A phenylalanine on a helix of SirA, the sporulation inhibitor of replication protein from Bacillaceae, sits at the heart of a hydrophobic patch rimmed with charges. A 63-residue minibinder is modelled against that patch.

The target sequence: MRHYELYLLSDEVAASFSGKEAKLFQLFTERAKAKQSERHIYDRQVDYITKPLPKAKLHEALQKRYGLKKGNGYELRSVFNERNRCLVELGDKSIQLEALGDLSAETTVFDVLKEVDSHFFAVNVADGRFGWLQPFEKQRVL

The starting binder: MKTFEEWKEEAKKLMKKYKEIAKEEGLGDDSDEEILKVAGLTLPLTKKMYFLIFIYKFFILNP

Predicted starting complex, target first:
């Protein structure tokens, strides 16, 4: 199972960090490793570079294509590949996404999210993967 | 809109201030990383100041 956290970056940060995505990702990896006593430093850094999620627009875009499952969560299943599933939860500052199956499972959701805003940045800390939703496939994943 | 180089210059100015504070507190021989960690843990910083600490750490100390 692949776990992504998606953040909406401010326009200034998205523009200024073009070509520096690995350092942006390093911020999220450092936050994940941080001791409890130091976590707020990283939270403040993430808060500065991100903007609030447009939850009403996100719900509208997701409901248009997928049914609301529970609260802020959506379950998405592919009619073309029954192994492909996504669970999506809209938080205040980030979108939590769990993906099963091949990589097209989350790509379908990424296509919906790109319609809302072009500055989503996705991180998969456990697998060391990161990038912009558009074009996510151009990002280097080590 | 700020350029990335403008953020680096602001981070250097902030670090100079923190080195002066550290010297006045008797901590003048601490490393840059320790000074920034102590500042982040003990001072009432704005979100921008926390971001400038990130810039200094990853783009000036460890480019």
């Amino acid at each position: 199972m692949r776990h992504y956290e998606l953040y909406l970056l401010s326009d200034e940060v998205a523009a200024s960090f073009s070509g520096k995505e690995a350092k942006l990702f390093q911020l999220f990896t450092e936050r994940a490793k941080a001791k409890q006593s130091e976590r707020h430093i990283y939270d403040r850094q993430v808060d500065y570079i991100t903007k609030p999620l447009p939850k009403a627009k996100l719900h509208e875009a997701l409901q248009k294509r997928y049914g609301l499952k529970k609260g802020n969560g959506y379950e998405l299943r592919s009619v073309f590949n029954e192994r492909n599933r996504c669970l999506v939860e809209l938080g205040d500052k980030s979108i939590q996404l769990e993906a099963l199956g091949d990589l097209s499972a989350e790509t379908t959701v990424f296509d919906v999210l790109k319609e809302v805003d072009s500055h989503f940045f996705a991180v998969n800390v456990a697998d060391g993967r990161f990038g912009w939703l558009q074009p996510f496939e151009k990002q280097r994943v080590l | 809109m700020k350029t990335f180089e403008e953020w680096k210059e602001e981070a250097k100015k902030l670090m100079k201030k923190y080195k002066e504070i550290a010297k006045e507190e008797g901590l003048g021989d601490d490393s840059d990383e320790e000074i920034l960690k102590v500042a982040g843990l003990t001072l009432p910083l704005t979100k921008k100041m926390y971001f400038l600490i990130f810039i200094y750490k990853f783009f000036i100390l460890n480019p």

Every structure and outcome here is computed, with nothing measured in a lab. That phenylalanine is target F17, initially surrounded by binder F4 and W7 from helix 1 and F51, I55 and F59 from helix 3. Each step changes the parent, meaning the best binder so far.

Following L14F and F58I, how does the binder compare with the start? It is predicted to bind better, and both changes stay. On helix 3, F58 lies against target Q26 and E30 and has a backbone hydrogen bond with K23; the smaller isoleucine simply rests against K23 and Q26. Binder position 14, in helix 1, makes no lasting target contact, and neither change can be credited alone.

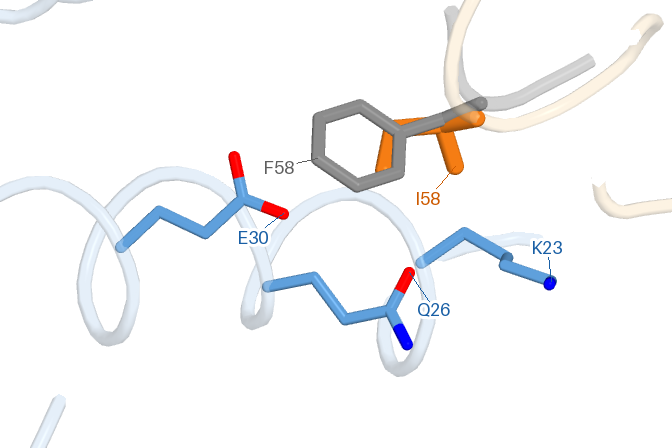
F58I is shown with the old side chain in gray, the new in orange, and target K23, Q26 and E30 in blue. Here and below, any dashes link polar atoms that lie close in one sampled model; only those that persist from model to model count as bonds in the text.

Are F4L and I58N bad news for binding? Neither good nor bad, by prediction, so the parent stays. Leucine keeps F4's contacts with target F17 and K20, while asparagine trades isoleucine's packing for a backbone hydrogen bond with target K23. The changes could be neutral or could cancel.

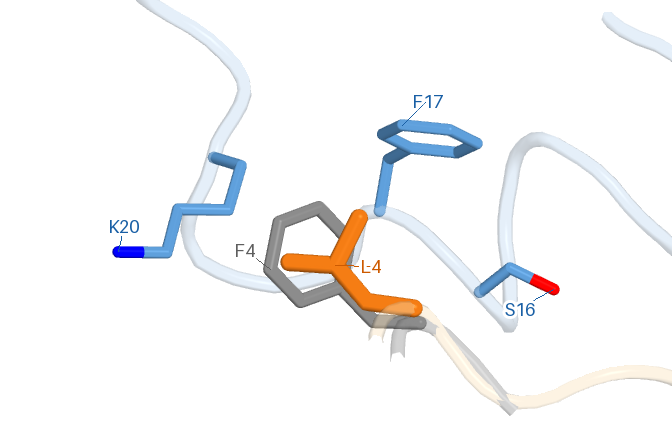
F4L is shown beside target S16, F17 and K20.

Are D30K, V38I and I58N together a gain or a loss? A large predicted gain, making this the new parent. N58 again swaps packing for the bond with target K23, and a small polar residue may suit this polar rim. Binder F51 gains target V13, while binder K57 loses its salt bridge to E30. Neither loop position 30 nor helix 2 position 38 steadily touches SirA, though either could help indirectly.

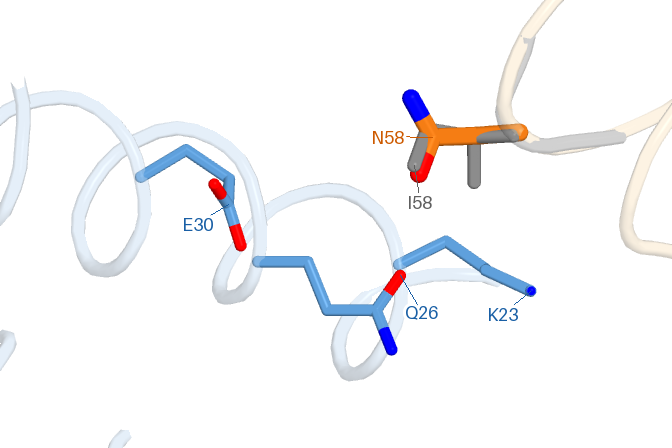
I58N is shown beside target K23, Q26 and E30.

Does a variant with F4L and E25A retain less affinity than this parent? Yes, it is predicted to retain less. L4 still meets target F17 and K20, and position 25, in helix 1, is off the interface. The cost may be indirect: binder G40 loses its backbone hydrogen bond with target H40, and F51 loses target V13, although polar contacts form elsewhere.

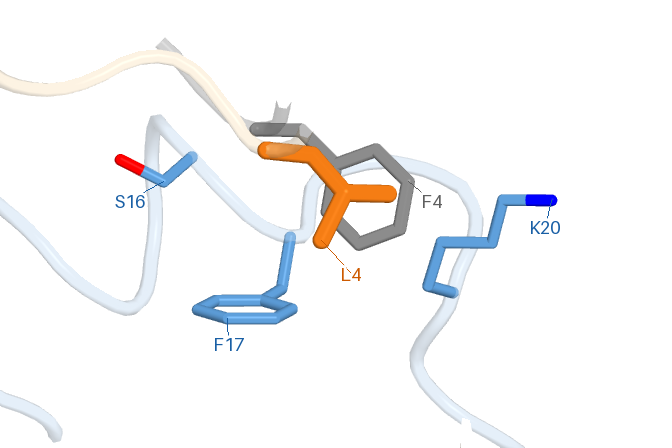
F4L appears with target S16, F17 and K20.

Do W7K and F51M make binding tighter? No, predicted binding is far weaker. In the parent, both rings press against target F17 and Y48, so removing them plausibly dismantles the hydrophobic center. The variant cannot be placed reliably, leaving its contacts unknown.

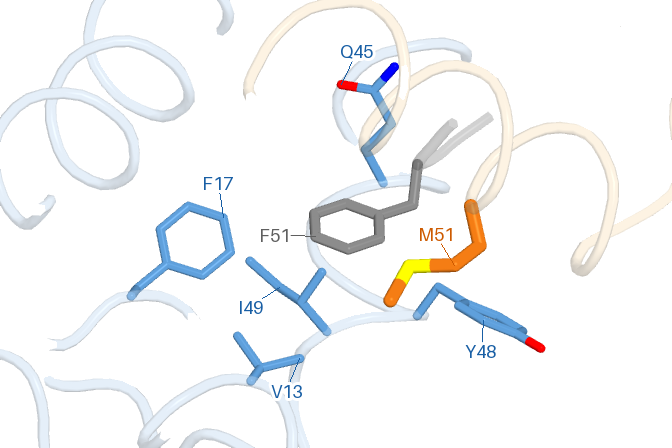
F51M appears with target V13, F17, Y48 and I49.

Consider L41K with K47P: does the pair raise, lower or preserve binding? It lowers predicted binding. On helix 2, lysine gives up leucine's contacts with target E38 and I41. On helix 3, proline still touches target Y48 but has no charge to continue K47's salt bridge with target D47. Either loss could matter.

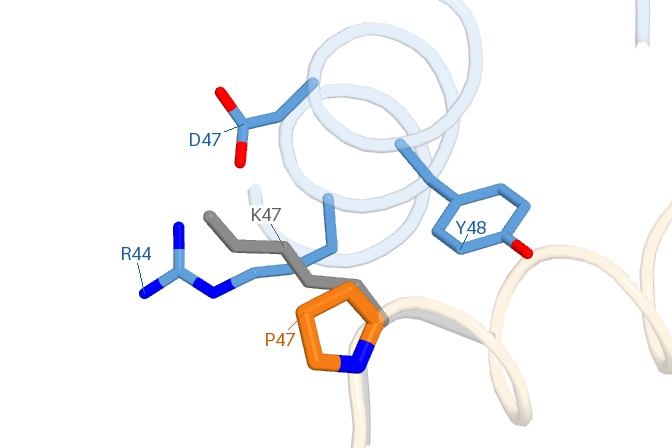
K47P is drawn with target R44, D47 and Y48.

How does the binder fare after K47P and N58R? It is predicted to bind worse than the parent. Arginine keeps the bond with target K23, reaches Q26 and pairs with E30, but proline again forfeits the salt bridge to target D47. That recurring loss makes K47P the likelier cause.

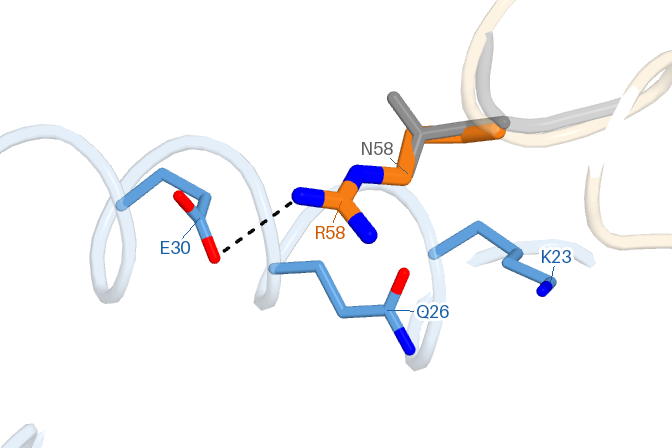
N58R is drawn with target K23, Q26 and E30.

Do G40N and F59E hurt binding? Yes, severely, in the prediction. Binder F59 spans target F17, K20 and K23, whereas glutamate holds only K23, suggesting that its new salt bridge is a poor trade for covering F17. On helix 2, N40 also exchanges glycine's backbone bond with target H40 for contact with I41.

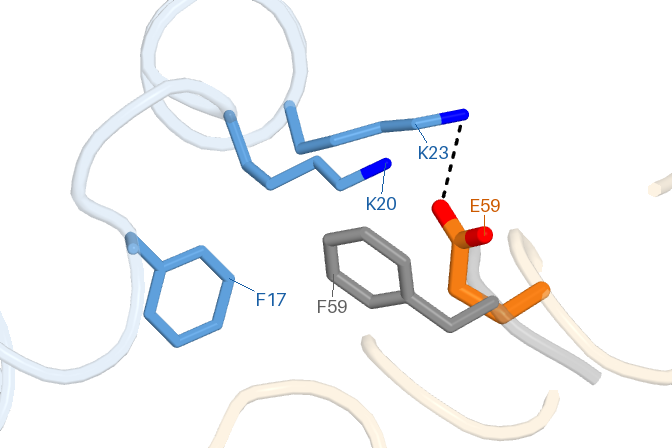
F59E is shown near target F17, K20 and K23.

Is W7V with F51Y a gain or a loss? A large computed loss. Tryptophan reaches target E12, F17 and Y48, but the short valine only grazes E12. Tyrosine keeps F51's contacts except target V13, so the missing tryptophan looks more suspect, although a hydroxyl in a greasy pocket may cost something too.

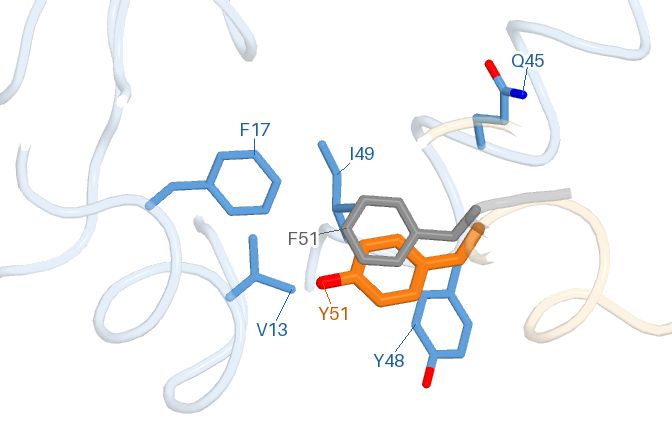
F51Y is shown near target V13, F17, Y48 and I49.

Do F4D, F54N and I55V leave the binder with less affinity? Yes, far less is predicted, and no dependable bound arrangement emerges. In the parent, F54 on helix 3 nestles against target L24, L27 and Q45, while F4 and I55 cover target F17. Polar or shorter replacements probably match this largely nonpolar surface poorly.

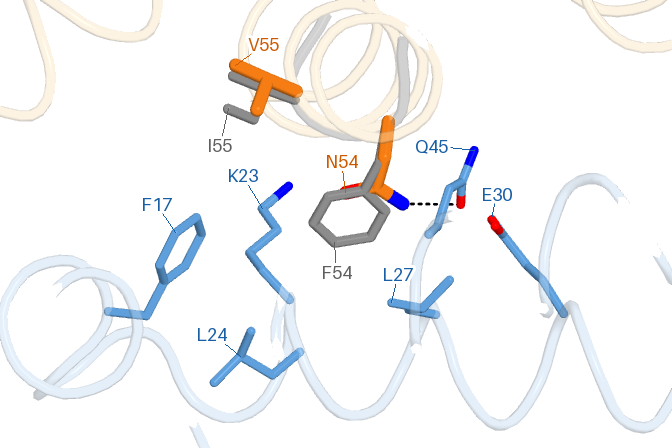
F54N and I55V appear with target F17, L24, L27 and Q45.

Does the binder hold more tightly with F4N, K47Y and Y50W? No, modelled binding is much weaker, and its position on SirA is uncertain. The changes remove F4's ring from beside target F17 and the charge that pairs with target D47. They also enlarge Y50 on helix 3, which fits against target I41 and R44 in the parent. Their effects cannot be separated.

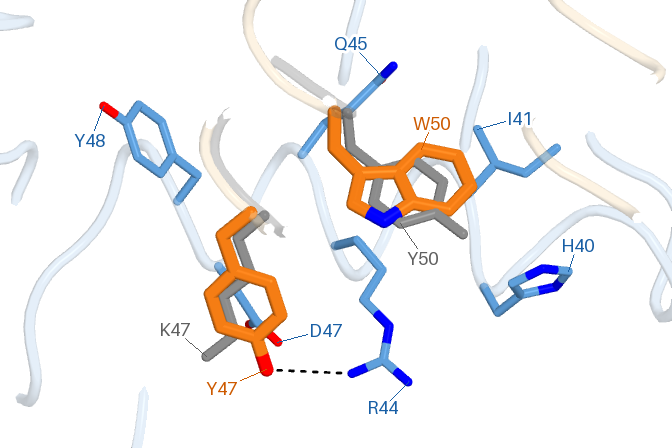
Y50W and K47Y appear with target I41, R44, D47 and Y48.

What do K2H, W7L and L41R do to binding? They lower it sharply, by prediction. In the opening loop, histidine loses K2's backbone hydrogen bonds with target E12 and S16. L7 keeps none of tryptophan's contacts, and R41 merely brushes target E38 and H40, where leucine sat against E38 and I41. Several footholds seem to go at once.

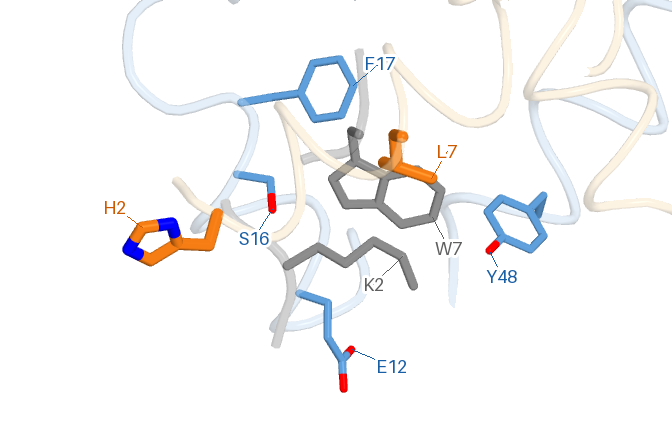
W7L and K2H are drawn with target E12, S16, F17 and Y48.

Following Y50F and N58F, how does the binder compare with the parent? It is predicted to bind far worse. F50 retains tyrosine's contacts with target I41, R44 and Q45, while F58 keeps the bond with target K23 and adds Q26 and E30. These contacts do not explain the drop.

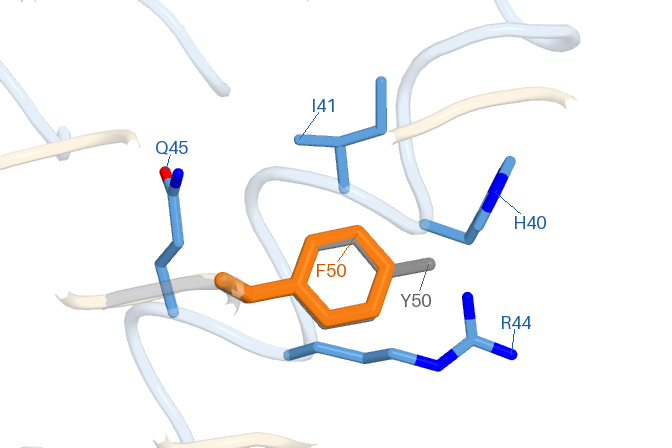
Y50F is drawn with target H40, I41, R44 and Q45.

Are W7Y and N58R bad news? No, predicted binding is about the same, and the parent stays. Tyrosine covers target E12, F17 and Y48 as tryptophan does, adding hydrogen bonds to E12 and Y48, and arginine again pairs with target E30. An aromatic ring may be what binder position 7 needs.

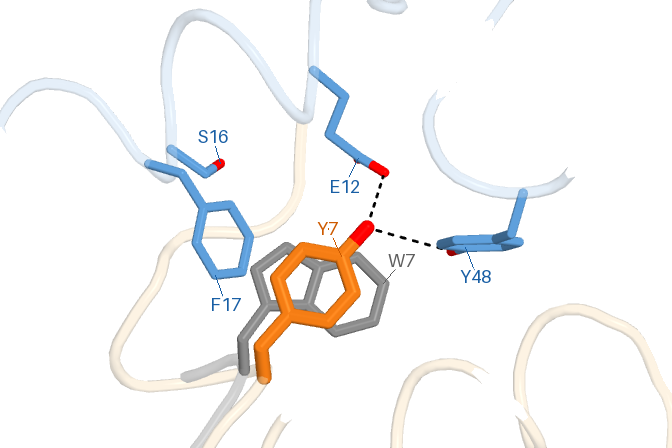
W7Y is shown beside target E12, S16, F17 and Y48.

Is F51W with N58D a gain or a loss? Seemingly a wash in the prediction, so neither is kept. Tryptophan holds target F17, Y48 and I49 and touches L24 instead of V13, while binder F54 loses L24. Aspartate preserves the backbone bond with target K23. Similar chemistry apparently does a similar job.

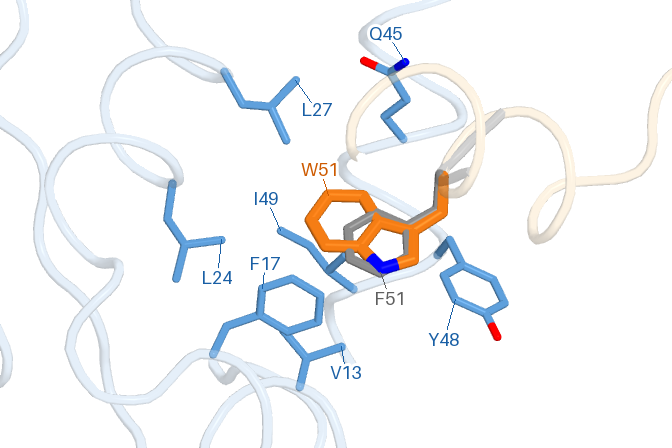
F51W is shown beside target V13, F17, L24, Y48 and I49.

Does a variant with F4M and I53N retain less affinity? Yes, less is expected. Methionine still meets target F17 and K20, and position 53, on helix 3, loses only a faint touch on target Q45. However, binder W7 slips off target F17 and F51 off V13, hinting at a disturbed aromatic cluster.

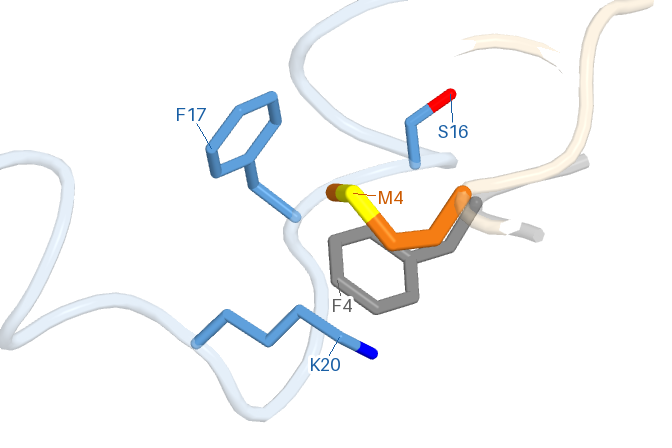
F4M appears with target S16, F17 and K20.

Consider K2R, L41F and K47E: do they raise, lower or preserve binding? They lower predicted binding. R2 adds a salt bridge to target E12, but F41 loses leucine's hold on target E38 and I41. E47 puts a negative charge near target D47, probably turning attraction into repulsion.

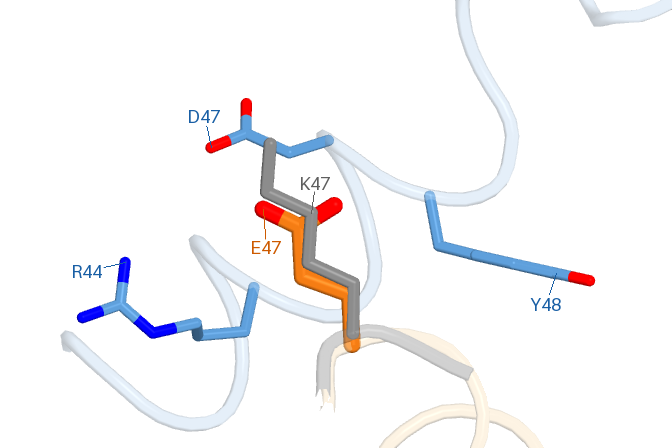
K47E appears with target R44, D47 and Y48.

The best design comes from the third step and is predicted to bind far better than the start. It carries L14F, D30K, V38I and, by way of isoleucine, F58N.

Its sequence: MKTFEEWKEEAKKFMKKYKEIAKEEGLGDKSDEEILKIAGLTLPLTKKMYFLIFIYKNFILNP

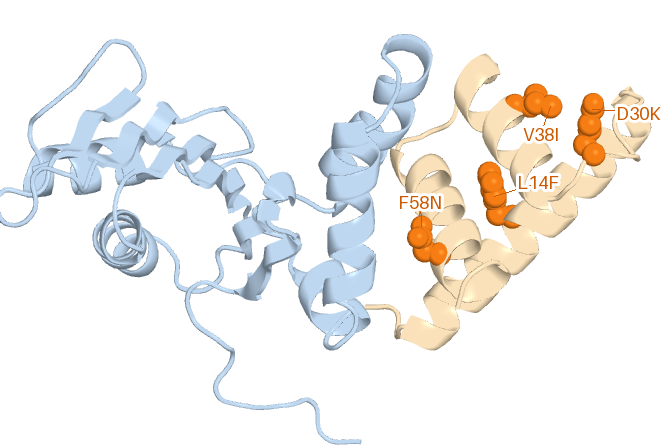
The final complex shows the target in pale blue and the binder in pale orange, with side chains that differ from the start as orange spheres.

The predictions favor a binder that wraps target F17 and its hydrophobic neighbors in large nonpolar side chains: tryptophan or tyrosine at 7, phenylalanine or tryptophan at 51, phenylalanines at 4, 54 and 59, and isoleucine at 55. Around that center, they favor binder L41 and Y50 against target I41, a positive residue at 47 facing target D47, and backbone hydrogen bonds at binder positions 2 and 40. Position 58 seems to suit a polar residue beside target K23, with asparagine in the best design. Since changes always come in groups, these preferences are inferences. They argue against removing the central rings, putting charge into the hydrophobic patch, replacing L41, or losing the positive charge opposite target D47.